Client: Which surface of the target does the binder cover?

Consultant: A mostly helical face and a neighbouring loop of a BolA family transcriptional regulator from a Gammaproteobacteria bacterium. The binder is a nanobody, numbered sequentially along its chain.

Client: Here is the target: MDNNQIQELIRSYLDDVSDLSISGQDCNFSIKIVSKDFINMSTIDRHKVIMKLFTDLLQSGELHAISLDLKAPSEV

And the starting nanobody: QVQLVETGGGSVQAGDSLTLSCAASERIFSTLNMGWYRQVPGKEREPVAALDVVYDTTNYADSVEGRFTISRDNAKNTMYLRMSSLKPEDTAVYYCAAWTPVRSPTEPNYWGQGTQVTVSS

Structure prediction before any mutation:
């Protein structure tokens, strides 16, 4: 998968994306998301929700690893 | 885009069983919450059953708990509602719906067209 495909998946999954930064290569990506959808969500719940989007891709080997930084707008 | 298509509706007698199916596209299958809603003419659409994809839990309206079972076959991209011990009060148009985990179940992203279930006494 490439950066544009990951962006499309994330933007289709969230109602608000204030900022989105994707870095990495070779199926290893670091993803930073700022979203109003994370307001009133615990850090654990944020990670669970976003990881659901990538679970099948990690299991298939299309992705090797993902690192997530997930924040509400007030936290940046 | 998610496409949802309900099948399996029809007319049955009170006490009968009926199974509804909701086919969904493969692109969303493992990532969305899914559920069943019903609507009687002149009333608001009400929740019946739901599957939470994040926590792997099911929820039912009190009026159907113990009689209805929601399930999902991930390989077929299909959700089911098995309805047993049907009552005339279960007569409604049944809708399947899907929503991302960040949404409230009161605001689904996607709706099916609906299927009529009619239960005669």
């Amino acid at each position: 998968m490439d950066n544009n495909q990951i962006q499309e998946l994330i933007r289709s999954y969230l109602d608000d994306v204030s900022d989105l930064s994707i870095s990495g290569q070779d199926c290893n990506f670091s993803i930073k998301i700022v979203s109003k959808d994370f307001i009133n969500m615990s850090t654990i719940d944020r990670h669970k929700v976003i990881m659901k989007l990538f679970t099948d891709l990690l299991q298939s080997g299309e992705l090797h690893a993902i690192s997530l930084d997930l924040k509400a707008p007030s936290e940046v | 885009q998610v496409q949802l298509v309900e099948t399996g509706g029809g007319s049955v007698q009170a006490g009968d069983s009926l199974t509804l199916s909701c086919a969904a596209s493969e692109r969303i299958f493992s990532t969305l919450n899914m559920g069943w809603y019903r609507q009687v003419p002149g009333k608001e659409r009400e929740p019946v059953a739901a599957l939470d994809v994040v926590y792997d839990t099911t929820n039912y309206a009190d009026s159907v708990e113990g009689r209805f079972t929601i399930s999902r076959d991930n390989a077929k991209n299909t959700m089911y509602l098995r309805m047993s011990s049907l009552k005339p009060e279960d007569t409604a148009v049944y809708y399947c719906a899907a929503w991302t985990p960040v949404r409230s179940p009161t605001e689904p992203n996607y709706w099916g067209q609906g299927t009529q279930v009619t239960v005669s006494s």

How do they meet?

Consultant: The binder's CDR1 loop reaches target Tyr13 and Asp56. CDR2 lies along the helix carrying Asp45, Lys48, Val49 and Lys52, while CDR3 touches Tyr13, Asp15, Asp37 and Val49. All structures and outcomes here come from computation, not laboratory measurement. Each round mutates the binder and is compared with the template, the best design so far.

Client: What happens with threonine 31 to lysine and threonine 100 to arginine?

Consultant: The pair is predicted to be severely damaging. Both threonines, in CDR1 and CDR3 respectively, rest against target Tyr13, and Thr31 also makes a backbone hydrogen bond to it. The variant has no reliable placement. Long, charged side chains may fit poorly around that ring, but neither can be blamed individually.

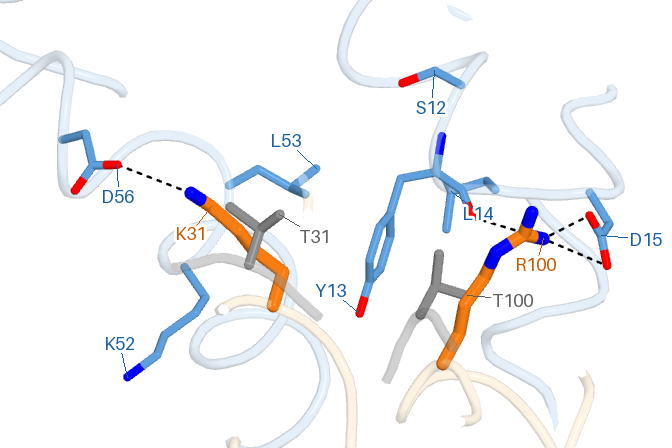
Threonine 31 to lysine and threonine 100 to arginine near target Tyr13, with old side chains gray, new ones orange and target residues blue. These views use one predicted model apiece and draw its polar contacts as dashes; the text goes by what most predictions agree on, which may be fewer bonds.

Client: And threonine 31 to asparagine, alone?

Consultant: It is far inferior by the score. No dependable binding arrangement emerges. Asparagine is small and polar too, but lacks threonine's branched shape and methyl group, which may help it sit against target Tyr13.

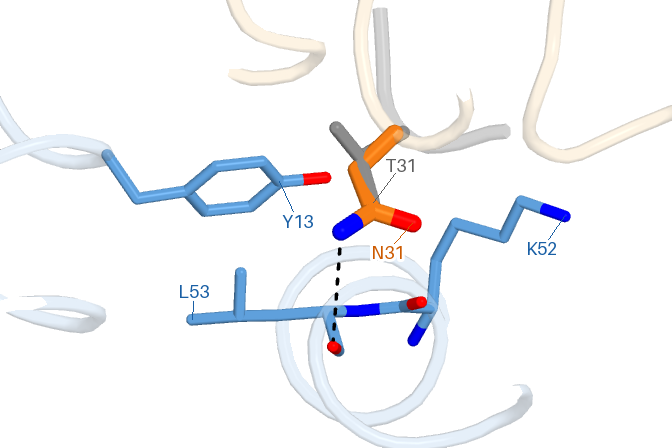
Threonine 31 to asparagine beside target Tyr13, Lys52 and Leu53.

Client: What about leucine 32 to alanine with proline 101 to threonine?

Consultant: Together they are expected to reduce affinity sharply. Leu32 in CDR1 only grazes target Tyr13, whereas Pro101 in CDR3 nestles against Tyr13 and Val49. The variant's position is uncertain. Losing proline's rigid, nonpolar ring is a plausible cause, though the alanine could contribute.

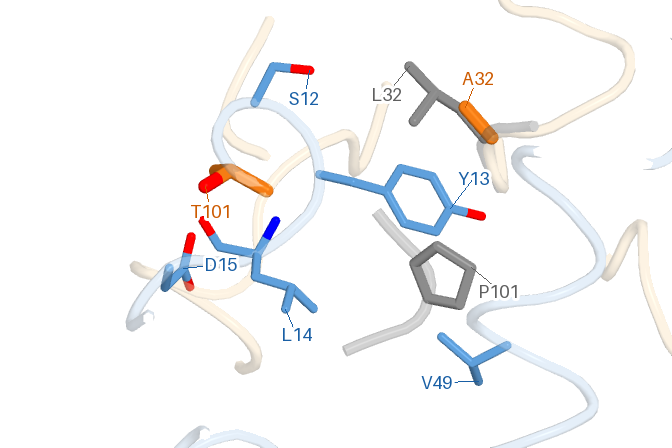
Leucine 32 to alanine and proline 101 to threonine, overlaid on the template's pose, near target Tyr13 and Val49.

Client: How does tyrosine 55 to asparagine fare?

Consultant: It is inferior by the score. Tyr55 in CDR2 hydrogen-bonds to target Asp45 and leans on Lys48. Asparagine loses the bond and only brushes Lys48, probably because it is too short.

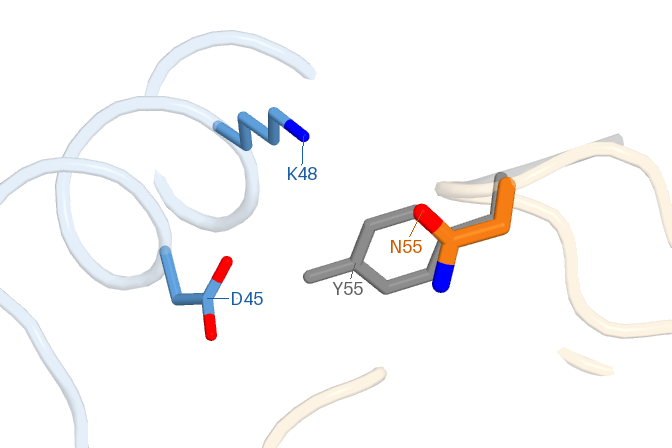
Tyrosine 55 to asparagine beside target Asp45 and Lys48.

Client: And serine 30 to arginine?

Consultant: That is expected to enhance affinity, and it becomes the template. In CDR1, serine's hydrogen bond to target Asp56 gives way to a salt bridge, pairing positive with negative charge. The binder's Glu26 also ends up near Asp56, a possible repulsion that the bridge appears to outweigh.

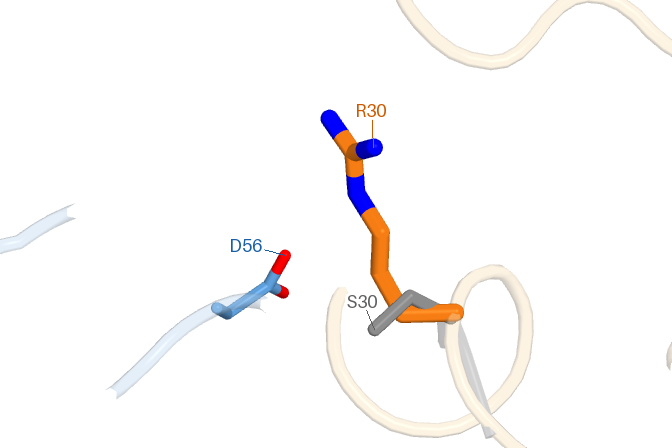
Serine 30 to arginine beside target Asp56.

Client: With Arg30 in place, what about valine 54 to leucine and tyrosine 55 to valine?

Consultant: The combination is far inferior by the score, with no credible docking. In the template, Val54 in CDR2 fits against target Lys48 and Val49. Leucine might crowd that spot, and valine at 55 cannot supply tyrosine's hydrogen bond to Asp45.

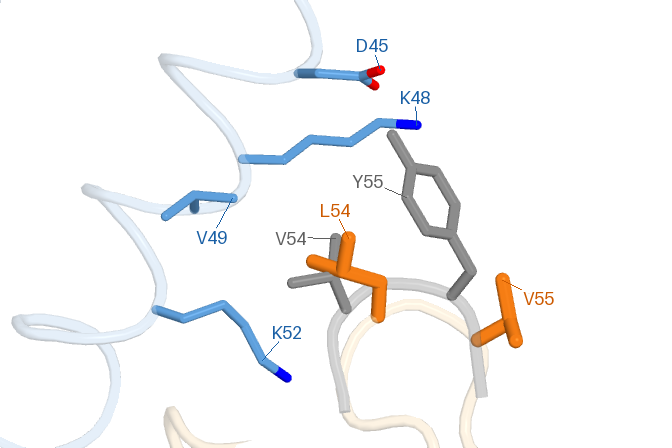
Valine 54 to leucine and tyrosine 55 to valine near target Asp45, Lys48 and Val49.

Client: What does threonine 31 to asparagine do on this template?

Consultant: It is predicted to be very damaging here too. Asn31 keeps the backbone hydrogen bond to target Tyr13 but loses the packing. Binder Thr100 gains a hydrogen bond to Tyr13's backbone and Glu26 leaves Asp56, yet binder Val53 loses its backbone bond to target Lys52. This suggests that the side chain at 31 helps seat the neighbouring loops.

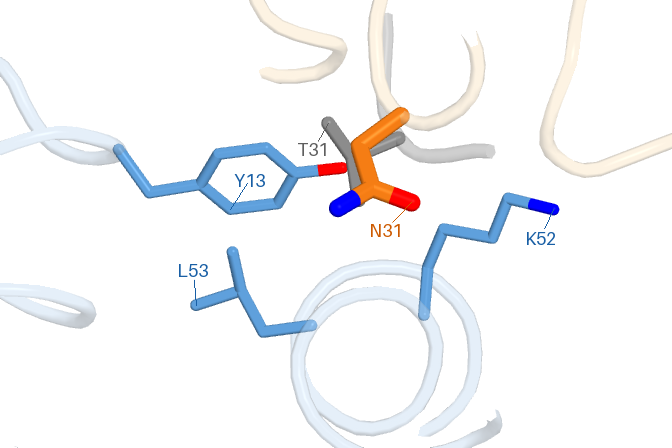
Threonine 31 to asparagine near target Tyr13, Lys52 and Leu53.

Client: And tyrosine 55 to leucine?

Consultant: Expect a steep reduction in affinity. Leucine makes no lasting contact with the target, and a new hydrogen bond from binder Thr100 to Tyr13's backbone does not compensate. Since asparagine also falls short, this position seems to need both reach and a polar tip for target Asp45.

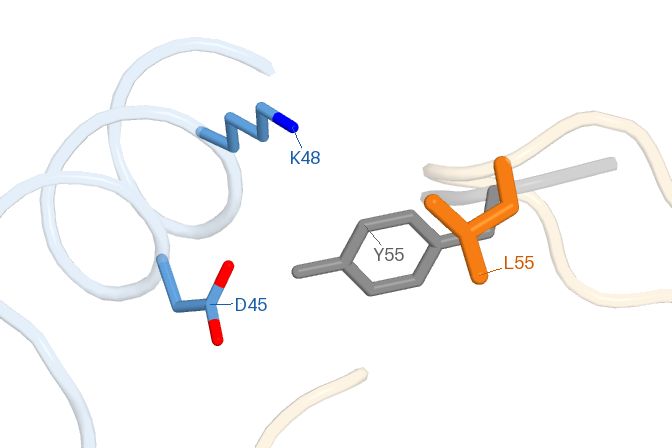
Tyrosine 55 to leucine beside target Asp45 and Lys48.

Client: What about valine 54 to isoleucine with threonine 100 to alanine?

Consultant: By the score, that is greatly inferior. No trustworthy arrangement is found. Isoleucine adds bulk where valine meets target Lys48 and Val49, while alanine trims a side chain that touches Tyr13. Either could be responsible.

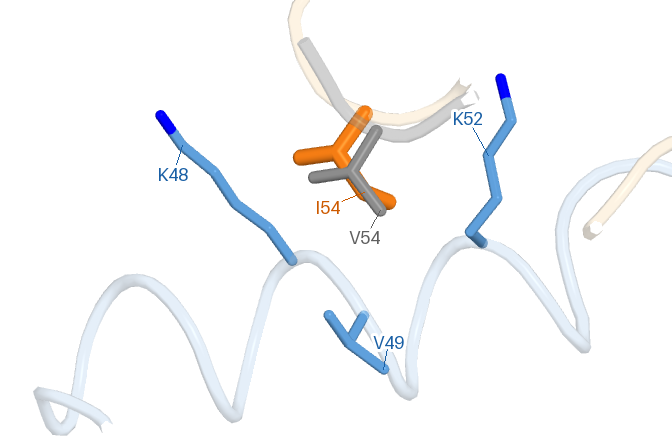
Valine 54 to isoleucine beside target Lys48, Val49 and Lys52.

Client: And arginine 30 to lysine with threonine 31 to isoleucine?

Consultant: They are expected to reduce affinity. Lys30 keeps the salt bridge to target Asp56 and packs against it. Ile31 retains both of threonine's contacts with Tyr13 and also reaches target Leu53. These contacts do not explain the decline, and the two effects cannot be separated.

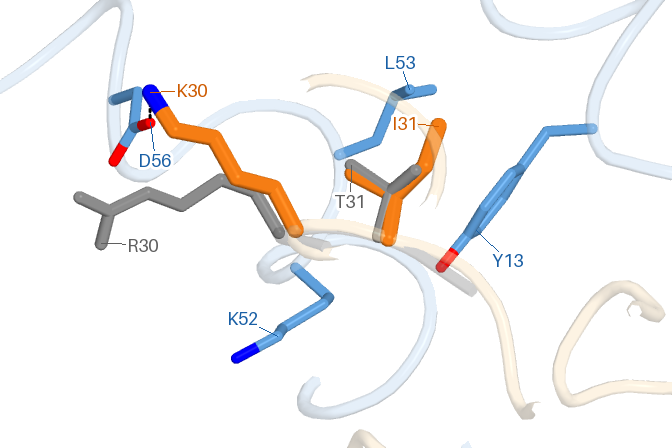
Arginine 30 to lysine and threonine 31 to isoleucine near target Tyr13, Leu53 and Asp56.

Client: How about proline 101 to lysine and arginine 103 to tryptophan?

Consultant: That is predicted to be highly damaging, and the binder has no convincing placement. Tryptophan cannot reproduce the salt bridge from Arg103 in CDR3 to target Asp15. Lysine, meanwhile, puts a charge where proline meets the largely nonpolar Tyr13 and Val49. Both may hurt.

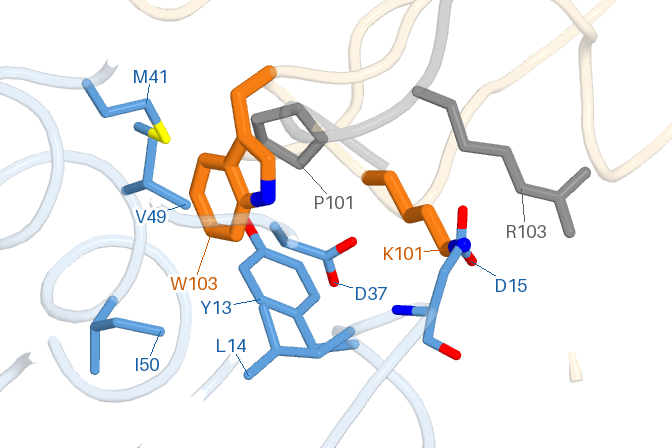
Proline 101 to lysine and arginine 103 to tryptophan, overlaid on the template's pose, near target Tyr13, Asp15 and Val49.

Client: What if threonine 31 goes to leucine and threonine 100 to leucine?

Consultant: The result is far inferior by the score. The threonines' contacts with target Tyr13 give way to an unresolved pose. As with lysine and arginine here, both replacements are larger, so space around the ring may be tight regardless of charge.

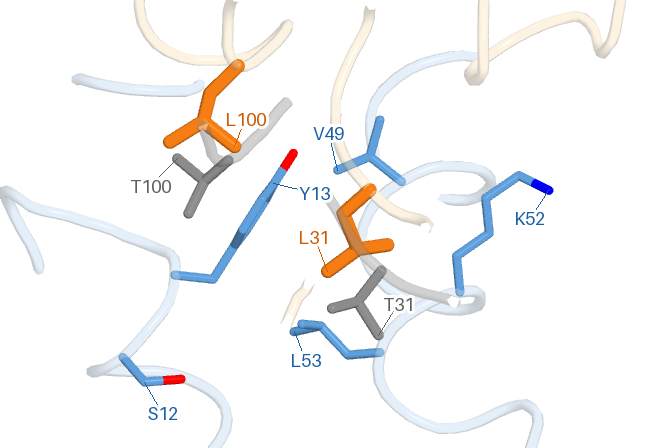
Threonine 31 to leucine and threonine 100 to leucine near target Tyr13, Val49 and Leu53.

Client: And proline 101 to phenylalanine?

Consultant: It is expected to reduce affinity greatly. Phenylalanine keeps proline's contacts with target Tyr13 and Val49 and adds Leu14, Asp37, Phe38 and Met41. Binder Thr31 gains contact with Leu53, Glu26 leaves Asp56, and Val102 now lies against Asp15 while Arg103 loses its packing there. Touching more of the target is not enough: proline may hold CDR3 in a shape that the bigger ring disturbs.

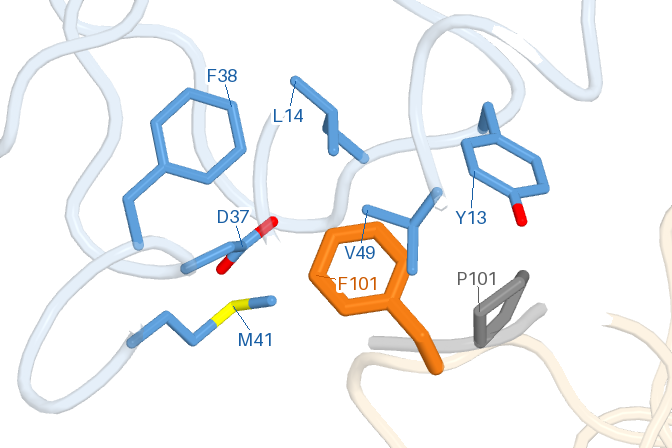
Proline 101 to phenylalanine among target Tyr13, Leu14, Asp37, Phe38, Met41 and Val49.

Client: What about valine 102 to glutamate?

Consultant: The prediction is that it is severely damaging. Val102 in CDR3 rests on target Leu14 and Asp37, whereas the variant has no well-defined pose. A negative charge near Asp37 and Asp15 is probably repelled, and it makes a poor partner for leucine.

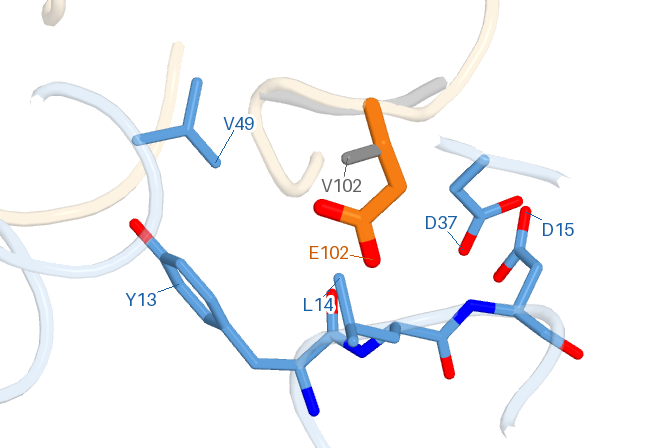
Valine 102 to glutamate, overlaid on the template's pose, near target Leu14, Asp15 and Asp37.

Client: And leucine 32 to tyrosine with valine 53 to isoleucine?

Consultant: The pair is superior by the score and is carried forward as the template. Tyr32 lies against target Tyr13, as leucine does by this stage. Ile53 in CDR2 keeps valine's packing against target Lys52 but lacks its backbone hydrogen bond. Aromatic contact with Tyr13 or fuller cover of lysine's hydrocarbon stem might help, but neither mutation is tested alone.

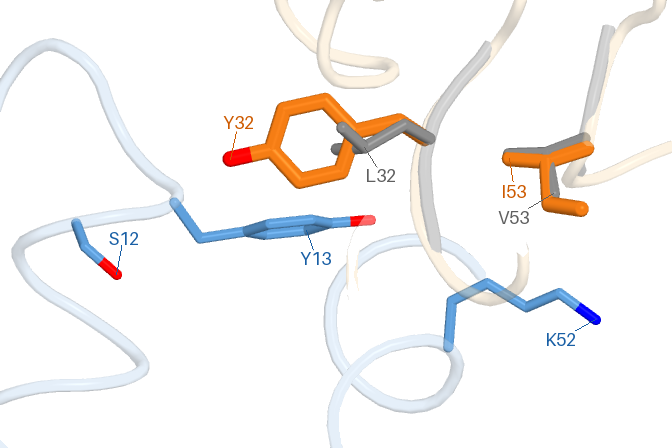
Leucine 32 to tyrosine and valine 53 to isoleucine near target Tyr13 and Lys52.

Client: What does arginine 30 to methionine do?

Consultant: It is predicted to be strongly damaging. Methionine loses the salt bridge and only skims target Asp56 and Lys52. Glu26 moves away from Asp56, but binder Val54 also loses contact with target Val49. Methionine is long yet neutral, which suggests that arginine's charge matters.

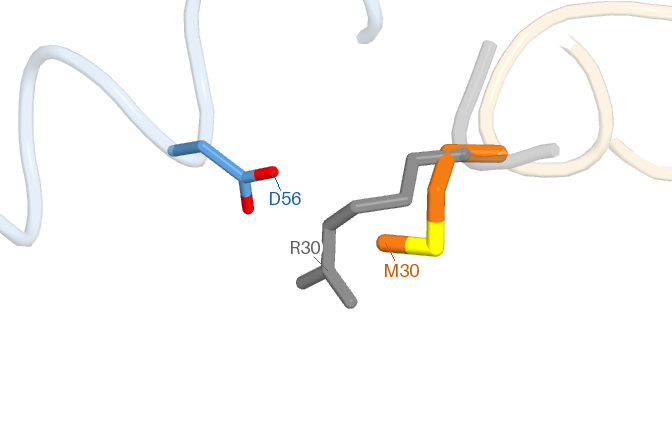
Arginine 30 to methionine beside target Asp56.

Client: Which design comes out best overall?

Consultant: The one combining serine 30 to arginine, leucine 32 to tyrosine and valine 53 to isoleucine. It is far superior to the start by the score, although its predicted interface is only moderately confident.

Its sequence is: QVQLVETGGGSVQAGDSLTLSCAASERIFRTYNMGWYRQVPGKEREPVAALDIVYDTTNYADSVEGRFTISRDNAKNTMYLRMSSLKPEDTAVYYCAAWTPVRSPTEPNYWGQGTQVTVSS

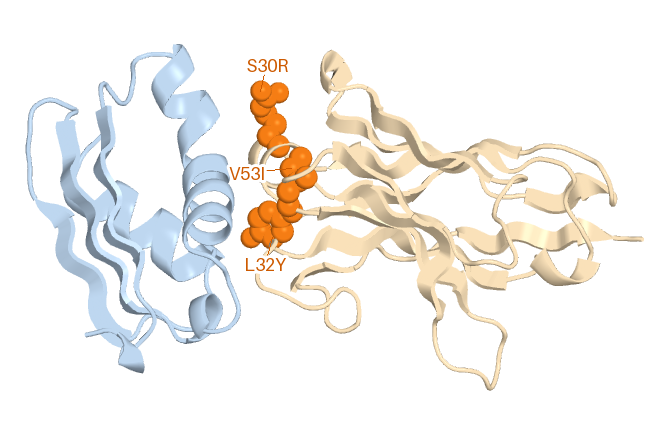
The whole final complex, with the target pale blue, the binder pale orange and side chains that differ from the start as orange spheres.

Client: So what does this target want from a binder?

Consultant: The predictions favor a close fit around target Tyr13, using compact Thr31 and Thr100, rigid Pro101, and Tyr32, which is supported only together with Ile53 against target Lys52. They favor complementary partners for the target's acids: Arg30 for Asp56, Tyr55 for Asp45 and Arg103 for Asp15. Small nonpolar valines appear to suit position 54, against target Lys48 and Val49, and position 102, against Leu14 and Asp37. The evidence for 54, 100 and 103 comes only from paired mutations.

They argue against a neutral residue at 30, asparagine at 31, shorter side chains at 55, an acid at 102, and extra bulk at 101 or at 31 and 100 together, even where a larger residue touches more of the target.